# Designing a minibinder for a Sphingomonas HxlR-type protein

How can a small helical binder cover a leucine-rich surface while accommodating the charged side chains around it? That is the problem posed by this site on an HTH hxlR-type domain-containing protein from Sphingomonas.

Target sequence, possibly one domain of the protein: MTISDDCAVTREDPLEKIEGRWTLQILLRLNAGEHRFSDLRSAIPRVSANILTDRLRTLERAGLVERRHLPPPHASHIYMLADLAAGLKPALDALSRWCAETRKAPLPARSTG

Starting binder, 79 residues: QEDAREKIKRAIRLFETPRNREEIRRELRRMFGNDDLTDALLELFEAGREERDRRRRRLIRVFIRRFFRFFFEWRRERQ

Predicted starting complex, target first:
């Protein structure tokens, strides 16, 4: 038990929780436009609903993602990049282009002539 | 062959260590082999060093770490 309980150290910093394989994939998808939850699941084939929900909540708390609800008749939530993430857009754009160039990109392909 | 963890540590050190713009650009180009990524990351590095808002600075640092991890994992899967 050696008091290695470091849990009391950075537990309140949401930015330290934006980890994990799917975080950047979500940001890349939202950089291309707003998405409903189901659209994100379709765009990221291996992410489970529970993981996607957890990642989106973490990104919201960190201020990188916003959620809006659409009124009836659409009555659904959509996710988009928040203003805090605007500074990341050049890097996200460049990464998206690079992934598309290397084939089999996990991002929406723009090169379908 | 250097593993992705060490490459990420080197990239973070590049962000945190005072260096002139041309040195940073040269190192990023060597890592990525891509001018788009190099230029975009160079801009992000400079923005992160000059950012006065603590939250934005931390965001940029964390994003840089995630960016490099994603990039090296992506390359490894292609090999």

All structures and binding outcomes here are computed, and none has been tested experimentally.

The binder initially engages through helices 3 and 4. Its Leu59, Phe63, Phe67 and Phe70 line up against target leucines, while Asp36 and Arg58 form salt bridges. Every substitution is in the binder, and each mutant is built from and compared with the current lead, the best design so far.

## p.Ala40Ile + p.Trp74Leu

Where does this mutant land relative to the current lead?

Prediction: On par, so the lead stays.

In helix 3, Ile40 rests against target Ala94, Leu95 and Trp98, where alanine only grazed the surface. In helix 4, position 74 trades target Trp98 and Cys99 for Leu24. The binder moves and loses its salt bridge to target Arg97, so gains and losses may cancel.

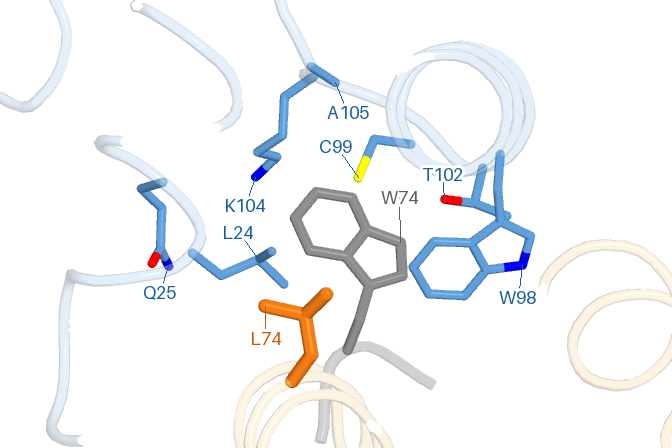
p.Trp74Leu near target Leu24, Trp98 and Cys99, with the old side chain gray, the new one orange and target residues blue. Dashes in these pictures mark polar contacts in a single prediction; the discussion ignores those that don't recur across predictions.

## p.Phe70Glu

How does this substitution affect the bound state?

Prediction: It is destabilised.

Phe70, in helix 4, lies against target Leu24, Gln25, Leu95 and Cys99. With glutamate, the binder cannot be placed reliably. Burying a carboxylate among these mostly nonpolar groups is probably costly.

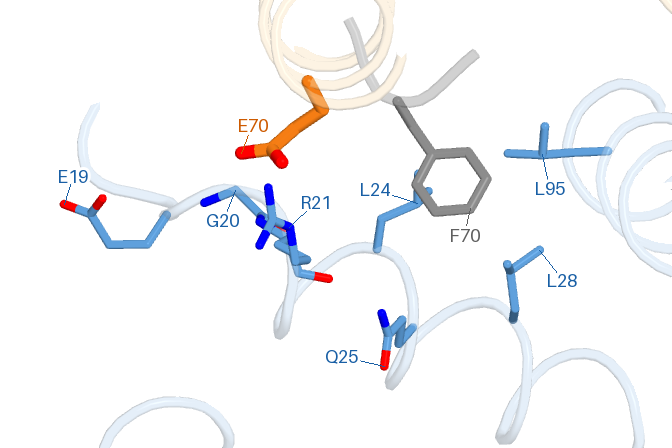
p.Phe70Glu with target Leu24, Gln25 and Leu95.

## p.Arg55Gln + p.Arg58Leu + p.Arg78Lys

What is the binding outcome?

Prediction: No meaningful shift, and the lead is unchanged.

Along helix 4, Gln55 gives up arginine's hydrogen bond to the target Ala62 backbone and its contact with Leu84. Leu58 still touches target Leu15 but cannot pair with Asp13 and Glu16. Position 78 remains marginal. Those polar links appear dispensable here, perhaps offset by binder Val62 reaching target Leu15.

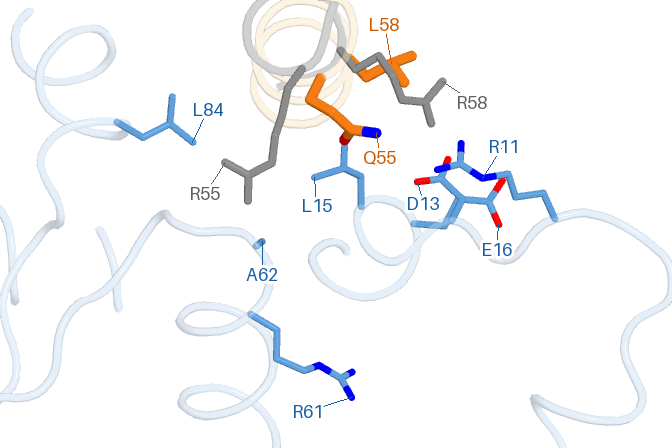
p.Arg55Gln + p.Arg58Leu with target Asp13, Leu15, Glu16 and Ala62.

## p.Arg65Phe

Where does this mutant rank against the lead?

Prediction: Below it.

Arg65, in helix 4, has no persistent target partner, yet the mutant yields no dependable bound arrangement. The contacts do not explain this, though losing a positive charge near target glutamates might contribute.

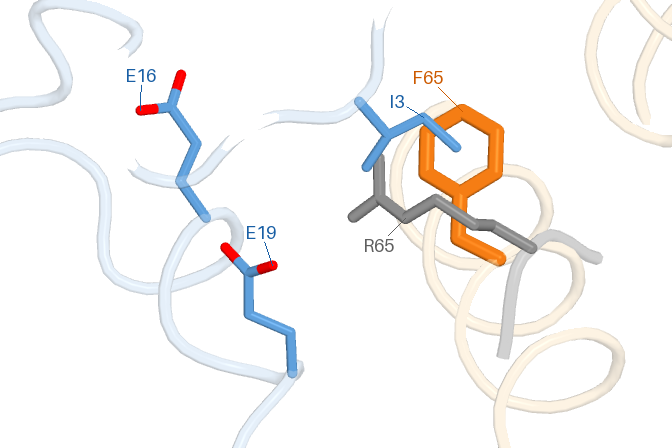
p.Arg65Phe with target Ile3, Glu16 and Glu19.

## p.Leu41Met + p.Phe67Asn + p.Glu77Arg

What happens to the bound state?

Prediction: It is destabilised.

In the lead, Leu41 in helix 3 skims target Ala91, Phe67 in helix 4 meets target Leu95, and Glu77 has no regular partner. The mutant's placement is uncertain. Swapping a nonpolar ring for a small amide is a plausible cause, but it is not tested alone.

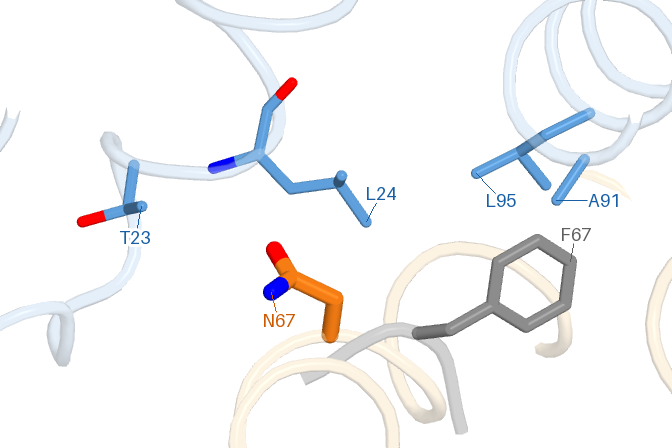
p.Phe67Asn laid onto the earlier design's pose, with target Leu24, Ala91 and Leu95.

## p.Arg55Ile + p.Phe71Trp

What does this pair do to binding?

Prediction: A large reduction.

No trustworthy complex emerges. Isoleucine cannot reproduce Arg55's hydrogen bond to target Ala62, and tryptophan adds bulk where Phe71 meets target Trp98. The earlier glutamine mutant lost that bond without penalty, so crowding or isoleucine's branched shape may matter more.

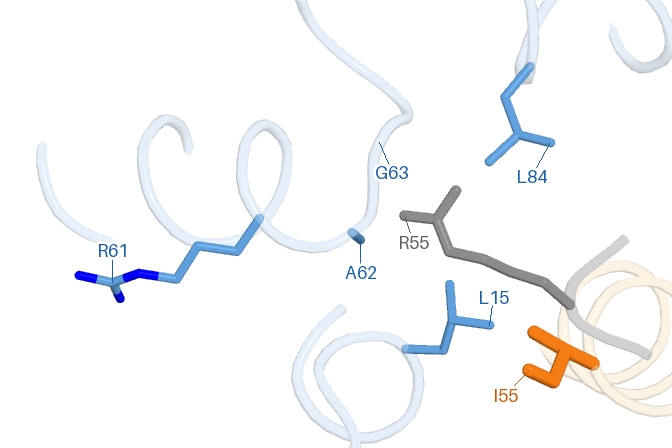
p.Arg55Ile laid onto the earlier design's pose, with target Leu15, Ala62 and Leu84.

## p.Ala47Lys + p.Phe70Lys + p.Trp74Val

Where does this mutant land relative to the lead?

Prediction: Below it.

Lys47 gives helix 3 a new contact with target Gly87. However, Lys70 retains only target Leu24, Val74 loses target Trp98 and Cys99, and the binder repositions. Removing both aromatic side chains probably outweighs the gain.

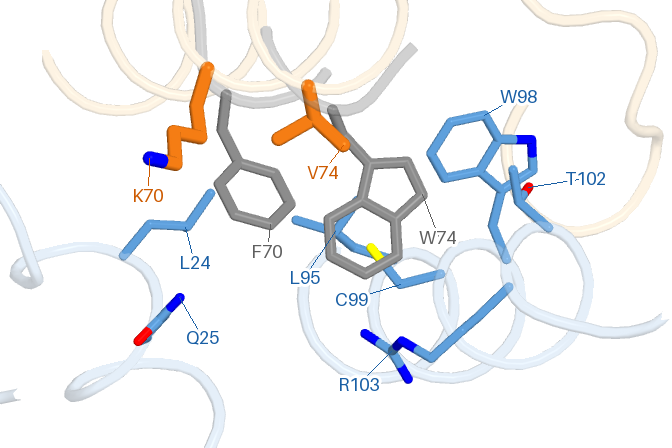
p.Phe70Lys + p.Trp74Val with target Leu24, Leu95, Trp98 and Cys99.

## p.Leu37Ala + p.Phe63Gln

How does the bound state respond?

Prediction: It is strongly destabilised.

Leu37, in helix 3, covers target Ala94, Leu95 and Trp98. Phe63, in helix 4, nestles among target Leu24, Leu88, Ala91 and Leu92. Shrinking one and making the other polar leaves the binding mode unresolved; either change could disrupt hydrophobic burial.

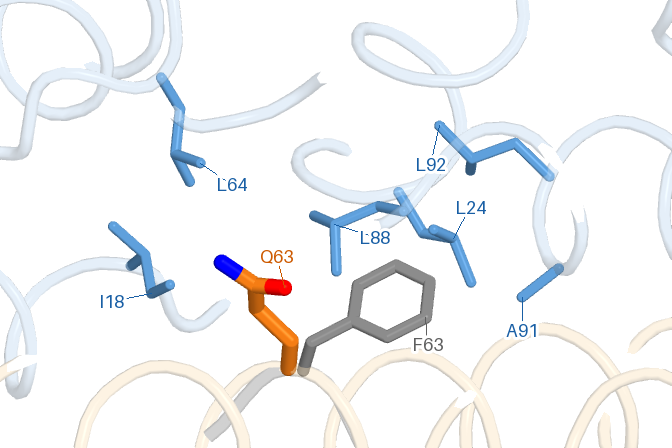
p.Phe63Gln laid onto the earlier design's pose, with target Leu24, Leu88, Ala91 and Leu92.

## p.Leu37Val

What is the binding outcome of this substitution?

Prediction: A reduction.

Valine keeps target Trp98 but loses Ala94 and Leu95, suggesting that leucine's reach matters. The binder also settles differently, bringing its Asp36 near the like-charged target Glu101.

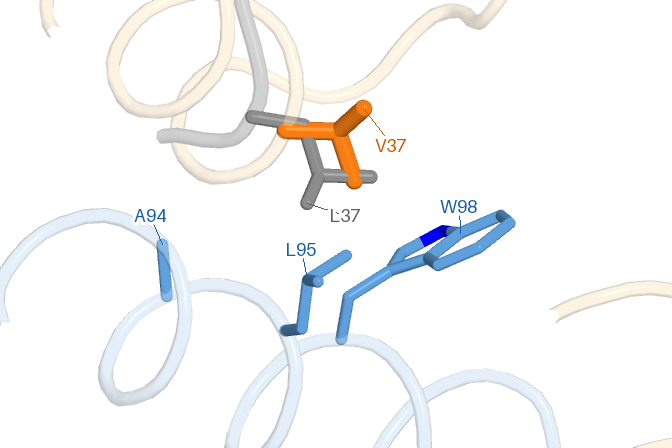
p.Leu37Val with target Ala94, Leu95 and Trp98.

## p.Leu41Met

Where does this mutant stand against the lead?

Prediction: Above it, making it the new lead.

Leucine only brushed target Ala91, and methionine has no lasting target contact. Elsewhere, binder Asp36 gains target Ala94, and binder Val62 takes over from Leu59 against target Leu15. These contacts do not clearly explain the improvement; flexible methionine may adjust the binder's own packing.

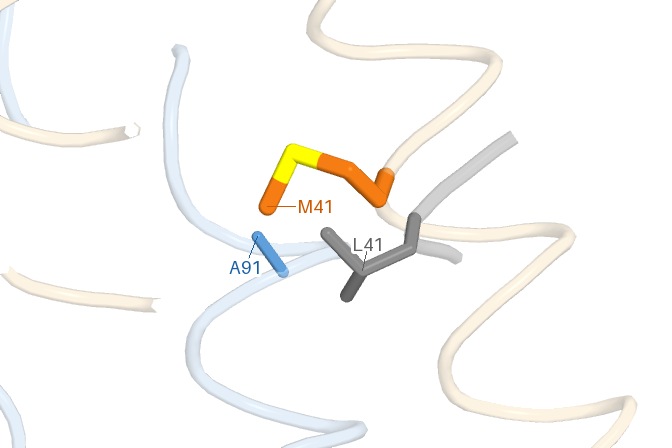
p.Leu41Met with target Ala91.

## p.Glu43Gln + p.Val62Ile

What is the effect on the bound state?

Prediction: It is stabilised, and both substitutions join the lead.

In helix 3, neutral Gln43 settles against target Pro90, which glutamate scarcely reached. In helix 4, Ile62 extends valine's contact with target Leu15 to Ile18 and Glu19. Its extra carbon may fill space, although either substitution could supply the benefit.

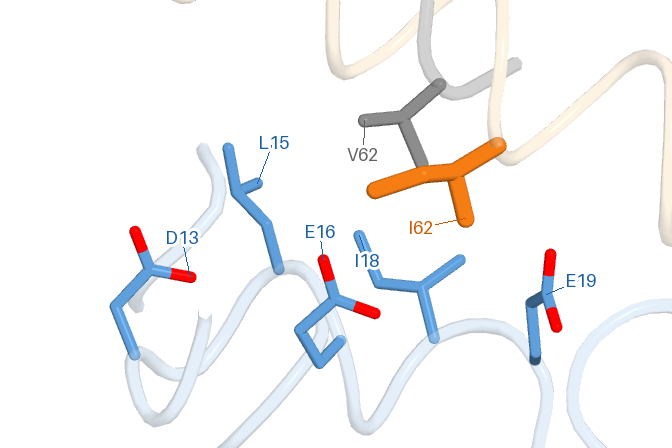
p.Val62Ile with target Leu15, Ile18 and Glu19.

## p.Ala47Arg + p.Arg66Leu + p.Arg78His

What is the outcome for binding?

Prediction: An improvement, and all three are carried forward.

Arg47 reaches target Gly87, which alanine did not. Leu66, in helix 4, forfeits a hydrogen bond to the target Glu19 backbone but lies against both Glu19 and Thr23. His78 loses arginine's hydrogen bond to target Thr102 and makes only glancing contact. Binder Arg55 also gains a salt bridge to target Asp13. New packing and charge pairing may outweigh the losses, but individual contributions are unknown.

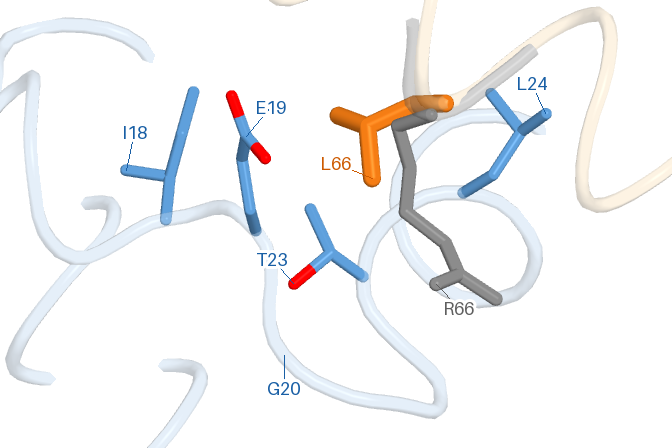
p.Arg66Leu with target Glu19, Gly20 and Thr23.

## p.Leu59Ile + p.Phe67Ile

Where does this mutant fall relative to the current lead?

Prediction: Far below it.

Ile59 preserves leucine's contacts with target Leu15, Leu64 and Leu84, while position 67 trades target Ala91 and Leu95 for Leu24. Salt bridges to target Asp13 and Glu16 disappear, as does binder Phe63's contact with target Ala91. Two beta-branched residues may seat helix 4 poorly despite remaining hydrophobic.

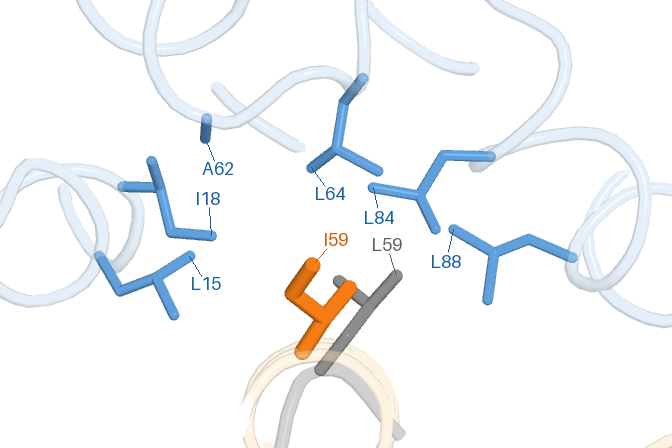
p.Leu59Ile with target Leu15, Leu64 and Leu84.

## p.Arg55Trp + p.His78Asp

How does this pair affect the bound state?

Prediction: It is destabilised.

Trp55 touches target Leu15 and Ala62 but lacks arginine's salt bridge to Asp13 and hydrogen bond to Ala62. Asp78 loses histidine's faint contacts, and binder Trp74 lets go of target Thr102 and Arg103. Losses at either end of helix 4 could be responsible.

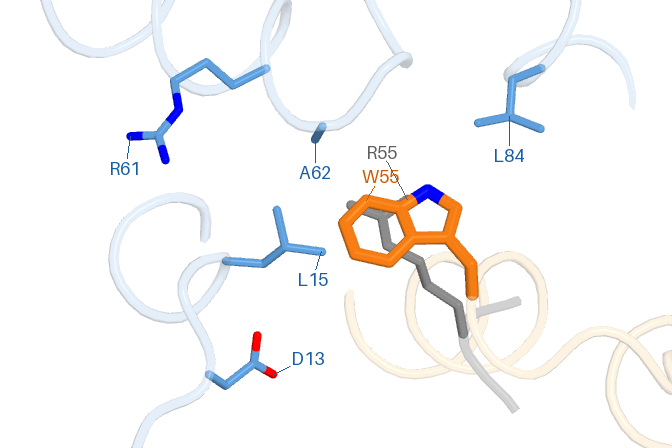
p.Arg55Trp with target Asp13, Leu15 and Ala62.

## p.Arg55Leu + p.Phe63Asp + p.Phe70Leu

What is the binding outcome of this combination?

Prediction: A large reduction.

The binder is displaced, and Leu55 holds no consistent contact. Asp63 retains only target Leu88 from phenylalanine's hydrophobic surroundings. Leu70 meets target Leu24 and Leu27 but abandons Gln25, Leu28, Leu95 and Cys99. A charge among leucines and reduced aromatic coverage are both likely liabilities.

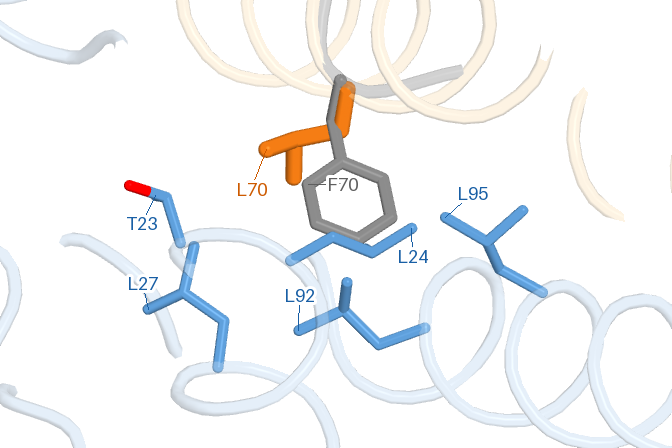
p.Phe70Leu near target Leu24, Leu27 and Leu95, with the old binder laid onto the new pose.

## p.Phe70Trp

Where does this mutant land against the lead?

Prediction: Below it.

The larger ring reaches target Trp98, Pro106 and Leu107 but leaves Gln25 and Leu28. Its binder neighbours also lose contacts: Phe67 with target Ala91, and Trp74 with target Cys99 and Thr102. Phenylalanine appears to suit this space in size as well as chemistry.

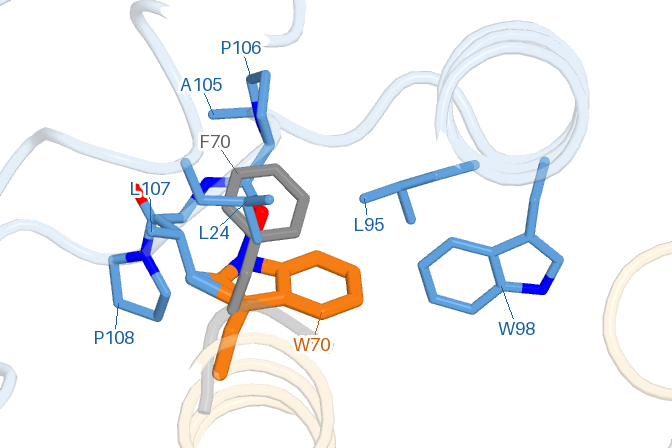
p.Phe70Trp with target Leu24, Leu95, Trp98 and Leu107.

## p.Phe63Leu + p.Phe67Arg

What becomes of the bound state?

Prediction: It is strongly destabilised.

Leu63 leaves phenylalanine's site for target Leu95. Arg67 loses target Ala91 but stretches across Leu24, Leu95, Trp98 and Cys99, hydrogen bonding to Thr102 and the Trp98 backbone. The binder shifts, breaking its salt bridge to target Arg97. The new bonds apparently cannot replace the original aromatic fit.

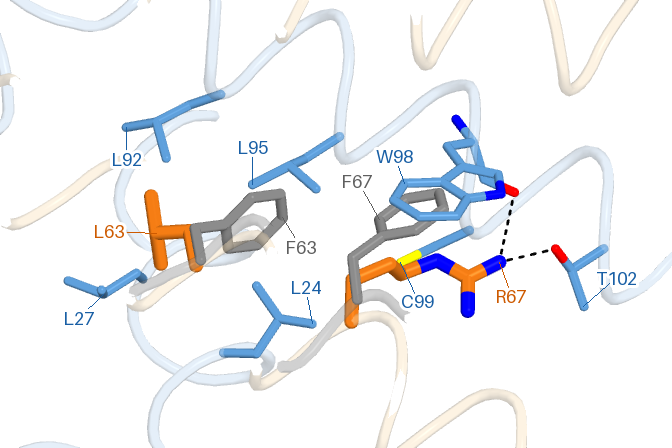
p.Phe63Leu + p.Phe67Arg near target Leu24, Leu92, Leu95 and Trp98, with the old binder laid onto the new pose.

## The resulting design

The best design carries p.Leu41Met + p.Glu43Gln + p.Ala47Arg + p.Val62Ile + p.Arg66Leu + p.Arg78His. It is predicted to bind far better than the starting design, with a confidently modelled interface.

Final sequence: QEDAREKIKRAIRLFETPRNREEIRRELRRMFGNDDLTDAMLQLFERGREERDRRRRRLIRIFIRLFFRFFFEWRREHQ

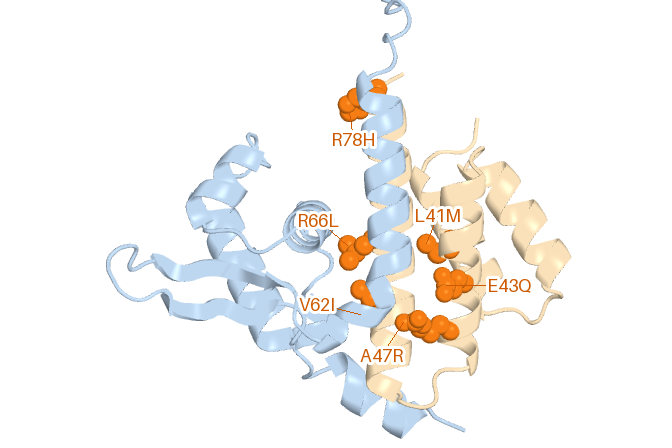
The whole final complex, with the target pale blue, the binder pale orange and side chains that differ from the start as orange spheres.

## What this target wants from a binder

The predictions favor a closely fitted hydrophobic face. Binder Phe63, Phe67 and Phe70 cover the region around target Leu24, Ala91 and Leu95. Evidence for phenylalanine is most direct at 70, since 63 and 67 change only in combinations. Binder Leu37 supplies the reach to target Ala94 and Leu95, and joins Phe71 and Trp74 around target Trp98. Binder Leu59 and Ile62 provide aliphatic cover for target Leu15.

At the margins, the favored design pairs binder Asp36, Arg55, Arg58 and Arg65 with target Arg97, Asp13, Glu16 and Glu19, respectively, though an early mutant tolerates replacing Arg55 and Arg58. Met41 helps on its own, apparently indirectly, while Gln43, Arg47, Ile62, Leu66 and His78 are supported only in groups.

The predictions argue against putting charged or polar groups in place of the central phenylalanines, shortening Leu37, enlarging Phe70 or placing phenylalanine at 65. New contacts seem most useful when they leave the existing hydrophobic fit intact.